Minibinder recognition of ribosomal protein uS8

A tryptophan on the last strand of the chain marks this binding site on uS8, a protein of the small ribosomal subunit of Mesomycoplasma hyopneumoniae. The binder is a helical miniprotein of 91 residues. All structures and binding effects described here are computed, not measured, and may be mistaken.

Target sequence: MAFITDPIADMLTRIRNATIRKHKNVSFQHSKTKVKILEIIQKAGYIKDFQVEGDLKKNITVELKYKGNLSSISGLKRISKPSLRVYTSASKIPFVQSGFGIAILSTSKGLLTDSQARKENVGGEIIAYIW

Starting binder sequence: FFLLGVVLEILEEMREAGDISPKDFKNAKRDYDEVIRYYKAGDPKIIDALRKLYNRMKRLAYKHRKNKKIAEKYEVIVELLDVLIEVFASQ

Co-folded model of the target and the binder:
């Protein structure tokens, strides 16, 4: 049995590697958290689509997005790790000038982008950054 | 930039808690303000400014290595700056 200590980091690494190799798709094992992250990434325009397949052993297949030879994703980074958690408070979320990507936060209101967390006035754990 | 704001937030919290000396904070803030100036100007020198602040934070993490609580705060900043450097290098 393969041992995956950080399934979110594993997903991000698989997506990054697939974009470097210019693959149309990348697949990996399903989880509810992965779906929520991919919904955010899709709505932000970084991937074209994703589908959940299977019955008992579900998989996710992500359709990657390119503009010519350039991936819509410039980079993906896991921020908060099991070994080193990273948080921000609601009162300290700064006014953000966009254009350099999005942060995904785990909050009391669920997974939100940095813009959504500021609007909802909630802080949380900074899960990942996509740009 | 959201992550730049998070870096300043941590530094300010450290100052208020007494975790960073006034001298070290002044030097860190000067380096941070240089990053902000290049960010606002769209100047590619921002990468060099980020590396300068990164190196200072690494030295401070080492300086305080026997106080795990303080060293971890510097290491969080180091991790954030590493992401920032990667983001701007990919531009």
């Amino acid at each position: 049995m393969a041992f995956i200590t950080d399934p979110i980091a594993d997903m991000l690494t698989r997506i990054r590697n697939a974009t470097i190799r210019k693959h149309k798709n990348v697949s990996f094992q399903h989880s509810k958290t992965k779906v929520k992250i991919l919904e955010i990434i899709q709505k932000a325009g970084y991937i074209k689509d994703f589908q959940v397949e299977g019955d008992l052993k579900k998989n996710i297949t992500v359709e990657l997005k390119y503009k010519g030879n350039l991936s819509s994703i410039s980079g993906l980074k896991r921020i908060s790790k099991p070994s080193l958690r990273v948080y921000t408070s609601a009162s300290k979320i700064p006014f953000v000038q966009s254009g350099f990507g999005i942060a995904i936060l785990s909050t009391s209101k669920g997974l939100l982008t940095d813009s959504q967390a500021r609007k909802e006035n909630v802080g949380g754990e900074i899960i990942a950054y996509i740009w | 930039f959201f992550l730049l704001g998070v870096v300043l937030e941590i530094l300010e919290e450290m100052r208020e808690a007494g975790d960073i000396s006034p001298k070290d904070f002044k030097n860190a803030k000067r380096d941070y303000d240089e990053v902000i100036r290049y960010y606002k100007a769209g100047d590619p020198k921002i990468i060099d400014a980020l590396r300068k602040l990164y190196n200072r934070m690494k030295r401070l993490a080492y300086k305080h290595r026997k106080n795990k609580k303080i060293a971890e705060k510097y290491e969080v900043i180091v991790e954030l700056l590493d992401v920032l450097i990667e983001v701007f290098a990919s531009q």

At the start, the binder meets the target mainly through helices 1 and 4. On helix 1, F2 lies among target residues that include I93, A103 and L105, while E9 hydrogen-bonds to target T88 and S89. Helix 4 runs from target L84 and V86 toward target Y129 and W131. Each round mutates the parent, meaning the best design so far, and is judged against it. All mutations are in the binder.

Round 1. The V76L and V87F variant shows poorer predicted binding. In the parent, these helix 4 valines touch separate patches: V76 meets target L84 and V86, and V87 meets target Y129 and W131. With both enlarged, the binder cannot be placed reliably. Crowding is plausible, but neither mutation can be singled out, and the parent stays.

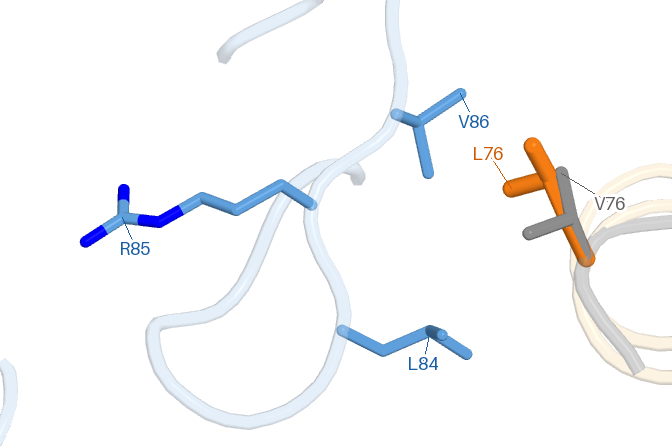
V76L beside target L84, R85 and V86, with the variant laid onto the parent's pose, the old side chain gray, the new one orange and target residues blue. Only one of the repeated predictions is pictured each time, with dashes for its possible hydrogen bonds; the text follows the consensus of the predictions, so the two can differ.

Round 2. Here I10Q and Y39F raise predicted binding. On helix 1, I10 has no steady target contact, whereas the amide side chain of Q10 hydrogen-bonds to the backbone of target Y87. On helix 2, residue 39 loses its hydroxyl and keeps its ring against target F100. The new hydrogen bond is an attractive explanation, although the two effects cannot be separated. Both mutations enter the parent.

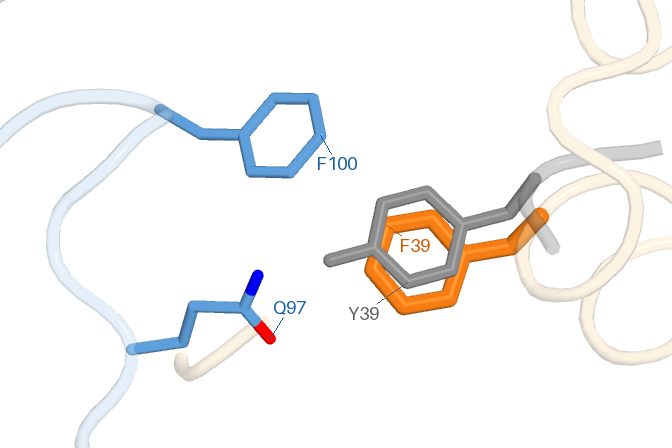
Y39F with target Q97 and F100.

Round 3. With F2N and V87F, modelled affinity probably sinks far below the parent's. The F2 ring fits among target T88, I93, A103, L105, D114 and I126, while the small, polar N2 only grazes target P94 and F95. F87 keeps the valine's partners and adds target F100. Binder F1 leaves that residue for target A103 and D114, suggesting a shift toward the vacated pocket. Neither mutation is kept.

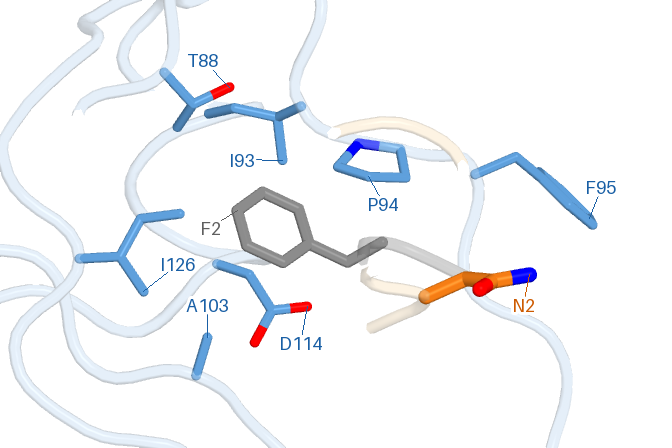
F2N among target I93, P94, F95, A103 and D114.

Round 4. For V87M, the model expects binding to fall. Methionine keeps the contacts with target Y129 and W131 and also reaches target F100. The extra reach brings no benefit, perhaps because a compact valine lets helix 4 sit more comfortably against these aromatic residues. V87 stays.

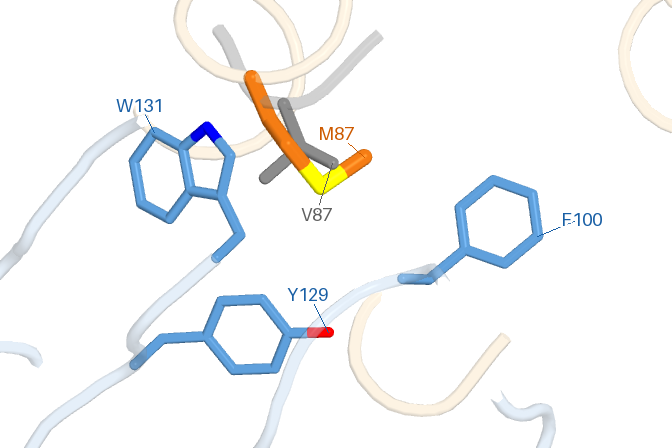
V87M with target F100, Y129 and W131.

Round 5. L3F is a probable impairment to predicted binding. On helix 1, L3 rests against target Y129, and the phenylalanine extends to target I79 and I126 as well. These hydrophobic partners seem suitable, so the contacts alone do not explain the decline. The parent retains leucine.

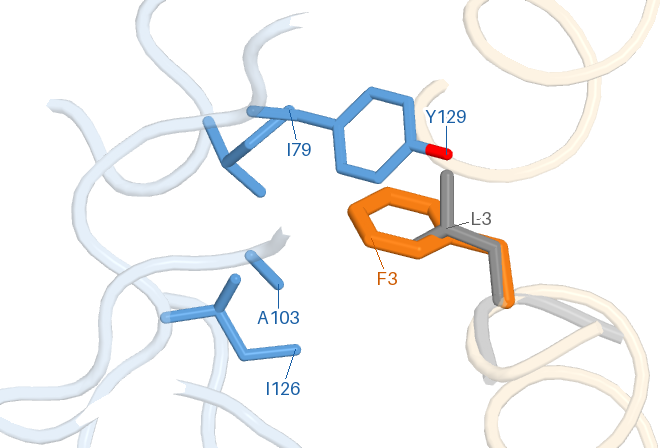
L3F with target I79, A103, I126 and Y129.

Round 6. The G5I variant shows weaker computed binding. G5, on helix 1, only brushes target P94, whereas isoleucine lies against target I93. Glycine may permit a close approach that a branched side chain obstructs, even one that makes a hydrophobic contact. The mutation is dropped.

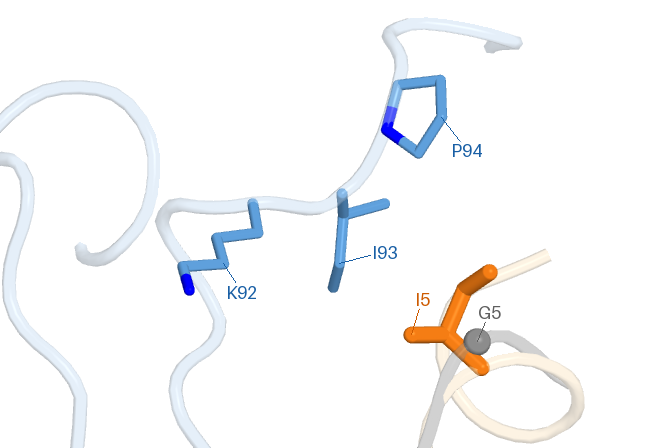
G5I beside target K92, I93 and P94.

Round 7. Here G5Q and E86F lower predicted binding sharply. Q5 gains a hydrogen bond to target S91, but binder F2 loses touch with target I93. On helix 4, F86 still meets target W131 but cannot form the salt bridges that E86 makes with target R16 and K77. Lost charge pairing and added bulk at position 5 could both contribute. The parent is unchanged.

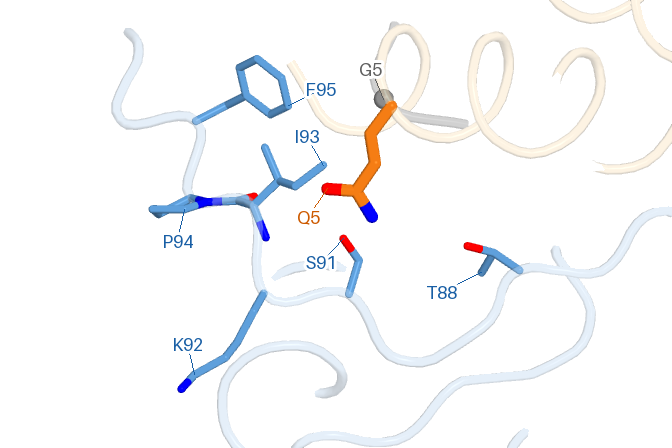
G5Q with target S91, K92, I93 and P94.

Round 8. The F2L variant's computed affinity probably drops below the parent's. Leucine holds on to target I93 and D114 but gives up target T88, A103, L105 and I126. Hydrophobic character alone appears insufficient in this pocket, which the larger aromatic ring fills more completely. F2 is retained.

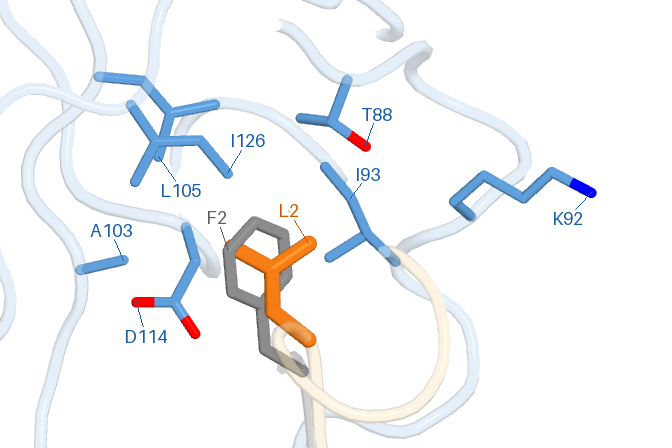
F2L among target T88, I93, A103, L105, D114 and I126.

Round 9. For L80F, the model expects binding to fall steeply. L80, on helix 4, makes only glancing contact with target I79 and V86. Phenylalanine presses against both and reaches target I126. What looks like spare room may be too narrow to take a ring without straining the fit between the proteins. Leucine stays.

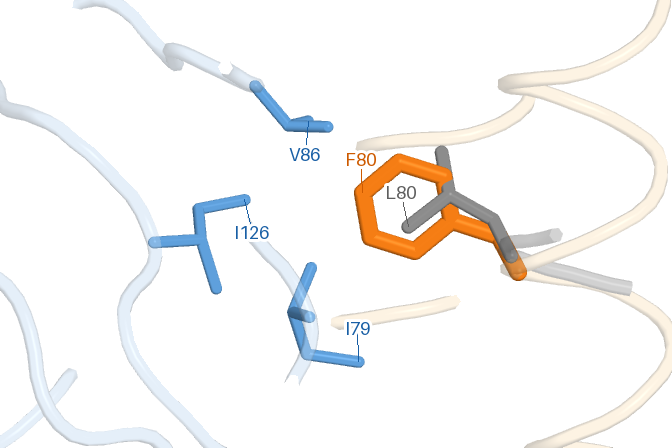
L80F with target I79, V86 and I126.

Round 10. M14A is probably neutral for predicted binding. Neither methionine nor alanine makes a lasting target contact from this helix 1 position, so shortening the side chain seems to remove nothing the interface uses. The parent keeps M14.

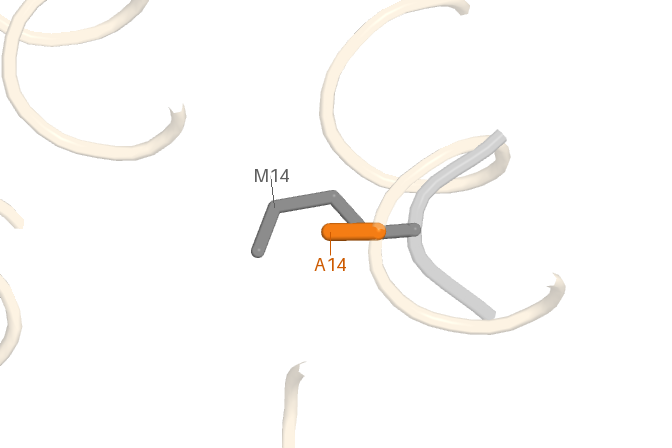
M14A, with no target residue near enough to be drawn.

Round 11. The F1M variant shows much better predicted binding. This N-terminal loop residue contacts target F100 and Y129 both before and after, so a change of partners does not account for the gain. A flexible, unbranched methionine may settle against these rings more easily than a rigid phenylalanine. M1 joins the parent.

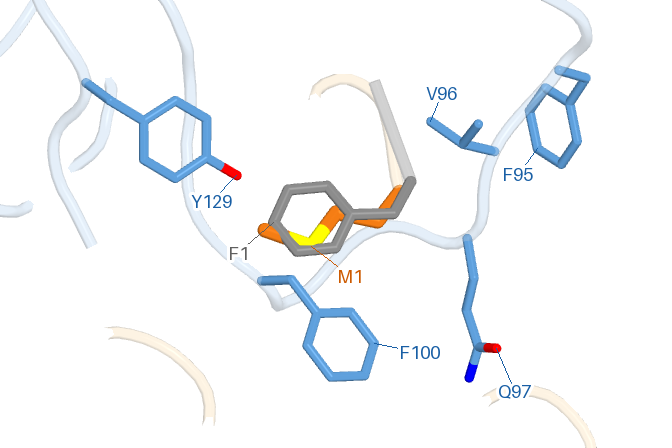
F1M with target V96, Q97, F100 and Y129.

Round 12. Here E72K keeps modelled binding about steady. Either residue leans on target L84 from helix 4. The indifference to charge reversal suggests that this contact uses the hydrocarbon stem common to glutamate and lysine. E72 remains.

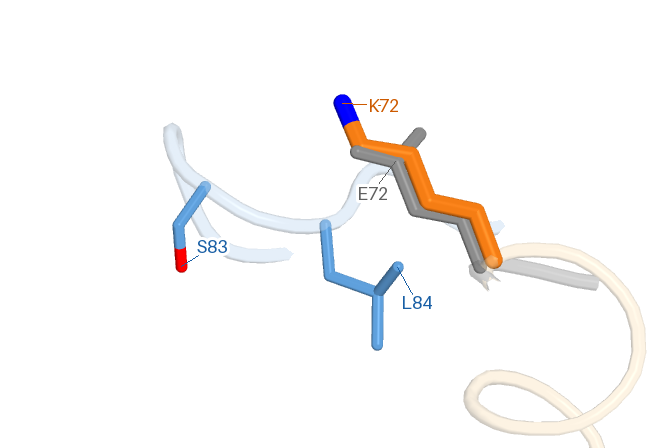
E72K beside target S83 and L84.

Round 13. With V6Q and L80Y, predicted affinity probably falls far below the parent's. On helix 1, Q6 exchanges the valine's contact with target I126 for a hydrogen bond to target T88, and binder E9 loses its hydrogen bonds to target S89. Y80 lies against target V86 and I126, where leucine only skims target I79. The result echoes L80F, though the disturbed polar contacts may also matter. Both mutations are discarded.

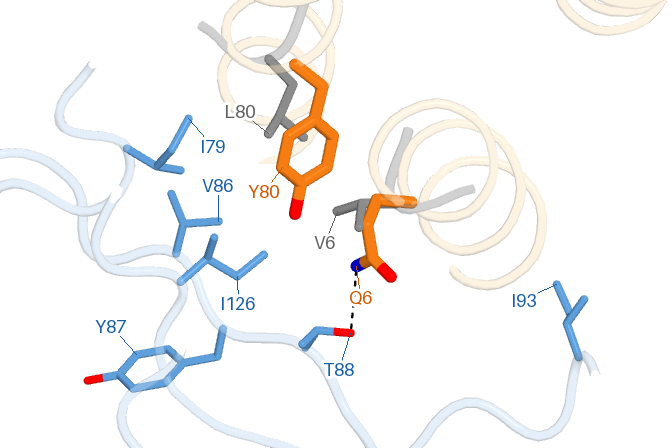
V6Q and L80Y with target I79, V86, T88 and I126.

Round 14. For M1I, the model expects binding to weaken. Isoleucine preserves the contact with target F100 but loses target Y129. It resembles methionine in size and hydrophobicity, so shape is the likely difference: a slender, flexible chain appears to suit this spot better than either a branch or a ring. M1 stays.

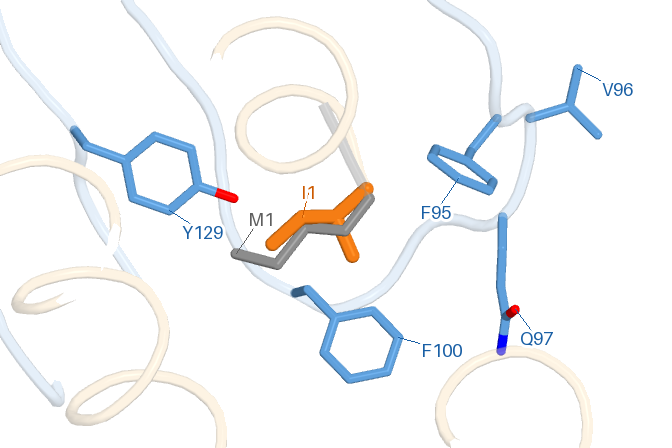
M1I with target V96, Q97, F100 and Y129.

Round 15. F2V with V76T is a probable large impairment to computed binding. V2 touches target I93 and D114 but no longer reaches target T88, A90, A103 or L105. The more polar T76 scarcely meets target L84 and V86. Elsewhere, binder M1 loses target F100 and binder Q10 loses its hydrogen bond to target Y87. An underfilled pocket would agree with F2L, although the share due to V76T is unknown. The parent stands.

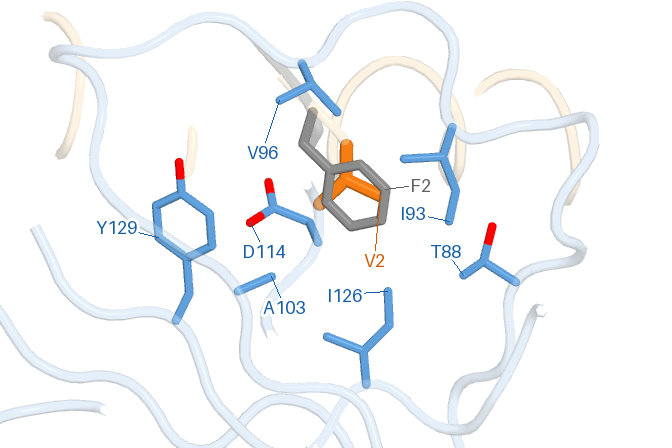
F2V among target T88, I93, A103 and D114.

Round 16. The V6L and E9L variant shows reduced binding in the model. L6 keeps the valine's contact with target I126. L9 rests against target K92, but its side chain cannot replace the glutamate's hydrogen bonds to target T88 and S89. That loss is a plausible cause, though V6L is not tested alone and binder F2 also slips away from target L105. Neither mutation is carried forward.

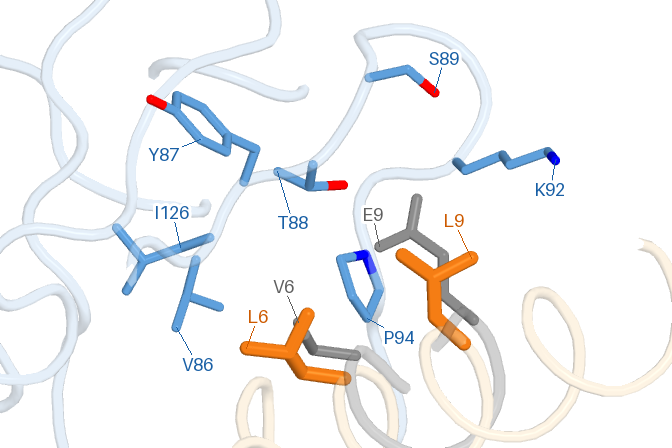
E9L and V6L with target T88, S89, K92 and I126.

Round 17. Here E79I raises predicted binding. The helix 4 glutamate forms a salt bridge with target K81, whereas isoleucine only lightly touches target I79 and L84. The contacts do not readily explain the gain. One possibility is that the salt bridge fails to repay the cost of drawing a charge out of water beside a hydrophobic patch. E79I enters the parent.

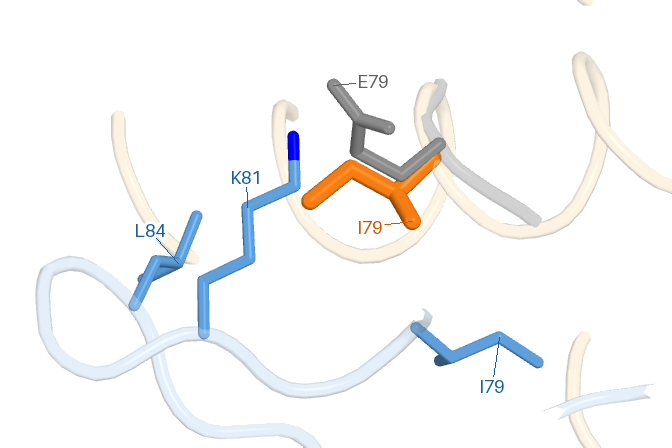
Binder E79I with target I79, K81 and L84.

Round 18. With F25Y and V76R, modelled affinity probably stays level with the parent's. Residue 25, on helix 2, has no steady target contact in either form. R76 preserves the contacts with target L84 and V86, presumably through its hydrocarbon stem, and adds a hydrogen bond to the backbone of target R85. With no net gain from the pair, the parent is retained.

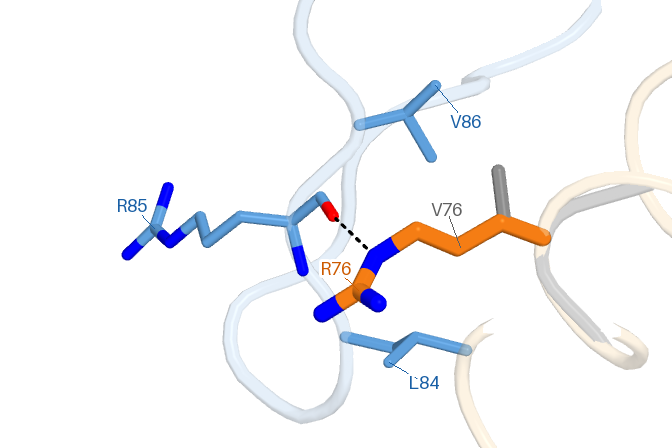
V76R with target L84, R85 and V86.

The best design overall comes from round 17. It carries F1M, I10Q, Y39F and E79I, has a confidently modelled interface, and is predicted to bind far better than the starting design.

Final binder sequence: MFLLGVVLEQLEEMREAGDISPKDFKNAKRDYDEVIRYFKAGDPKIIDALRKLYNRMKRLAYKHRKNKKIAEKYEVIVILLDVLIEVFASQ

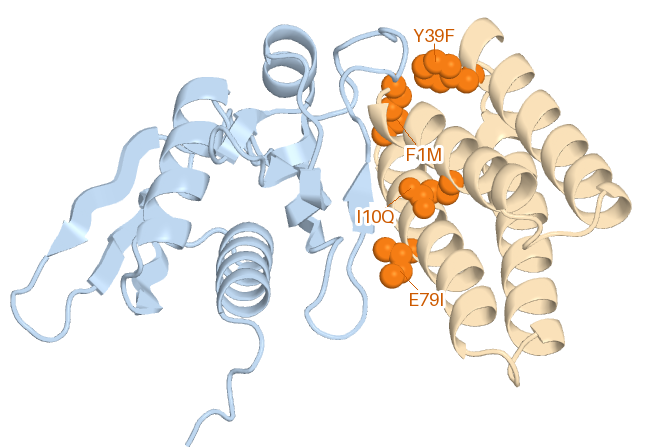
The final complex, with the target pale blue, the binder pale orange and the side chains changed by F1M, I10Q, Y39F and E79I as orange spheres.

Against this target, the predictions favor a binder whose N-terminus pairs flexibility with an aromatic anchor: methionine at position 1 against target F100 and Y129, and phenylalanine at position 2 in the pocket lined by target I93, A103 and L105. Further along helix 1, the favored design is polar, with E9 hydrogen-bonding to target T88 and S89 and Q10 to the backbone of target Y87. Binder F39 meets target F100, and binder E86 pairs with target K77 beside target W131. The evidence for positions 9, 10, 39 and 86 comes only from paired mutations.

Elsewhere the predictions prefer modest aliphatic side chains, namely the binder's L3, I79, L80 and V87, along with glycine at position 5. Binder positions 14 and 72 tolerate the changes tried, as do 25 and 76 when changed together to tyrosine and arginine. The changes to avoid are a smaller residue at position 2, a ring or branch at 1, added bulk at 3, 5 or 87, and especially an aromatic ring at 80. On this surface, a side chain that touches more of the target often predicts poorer binding, and a matching shape appears to count for more.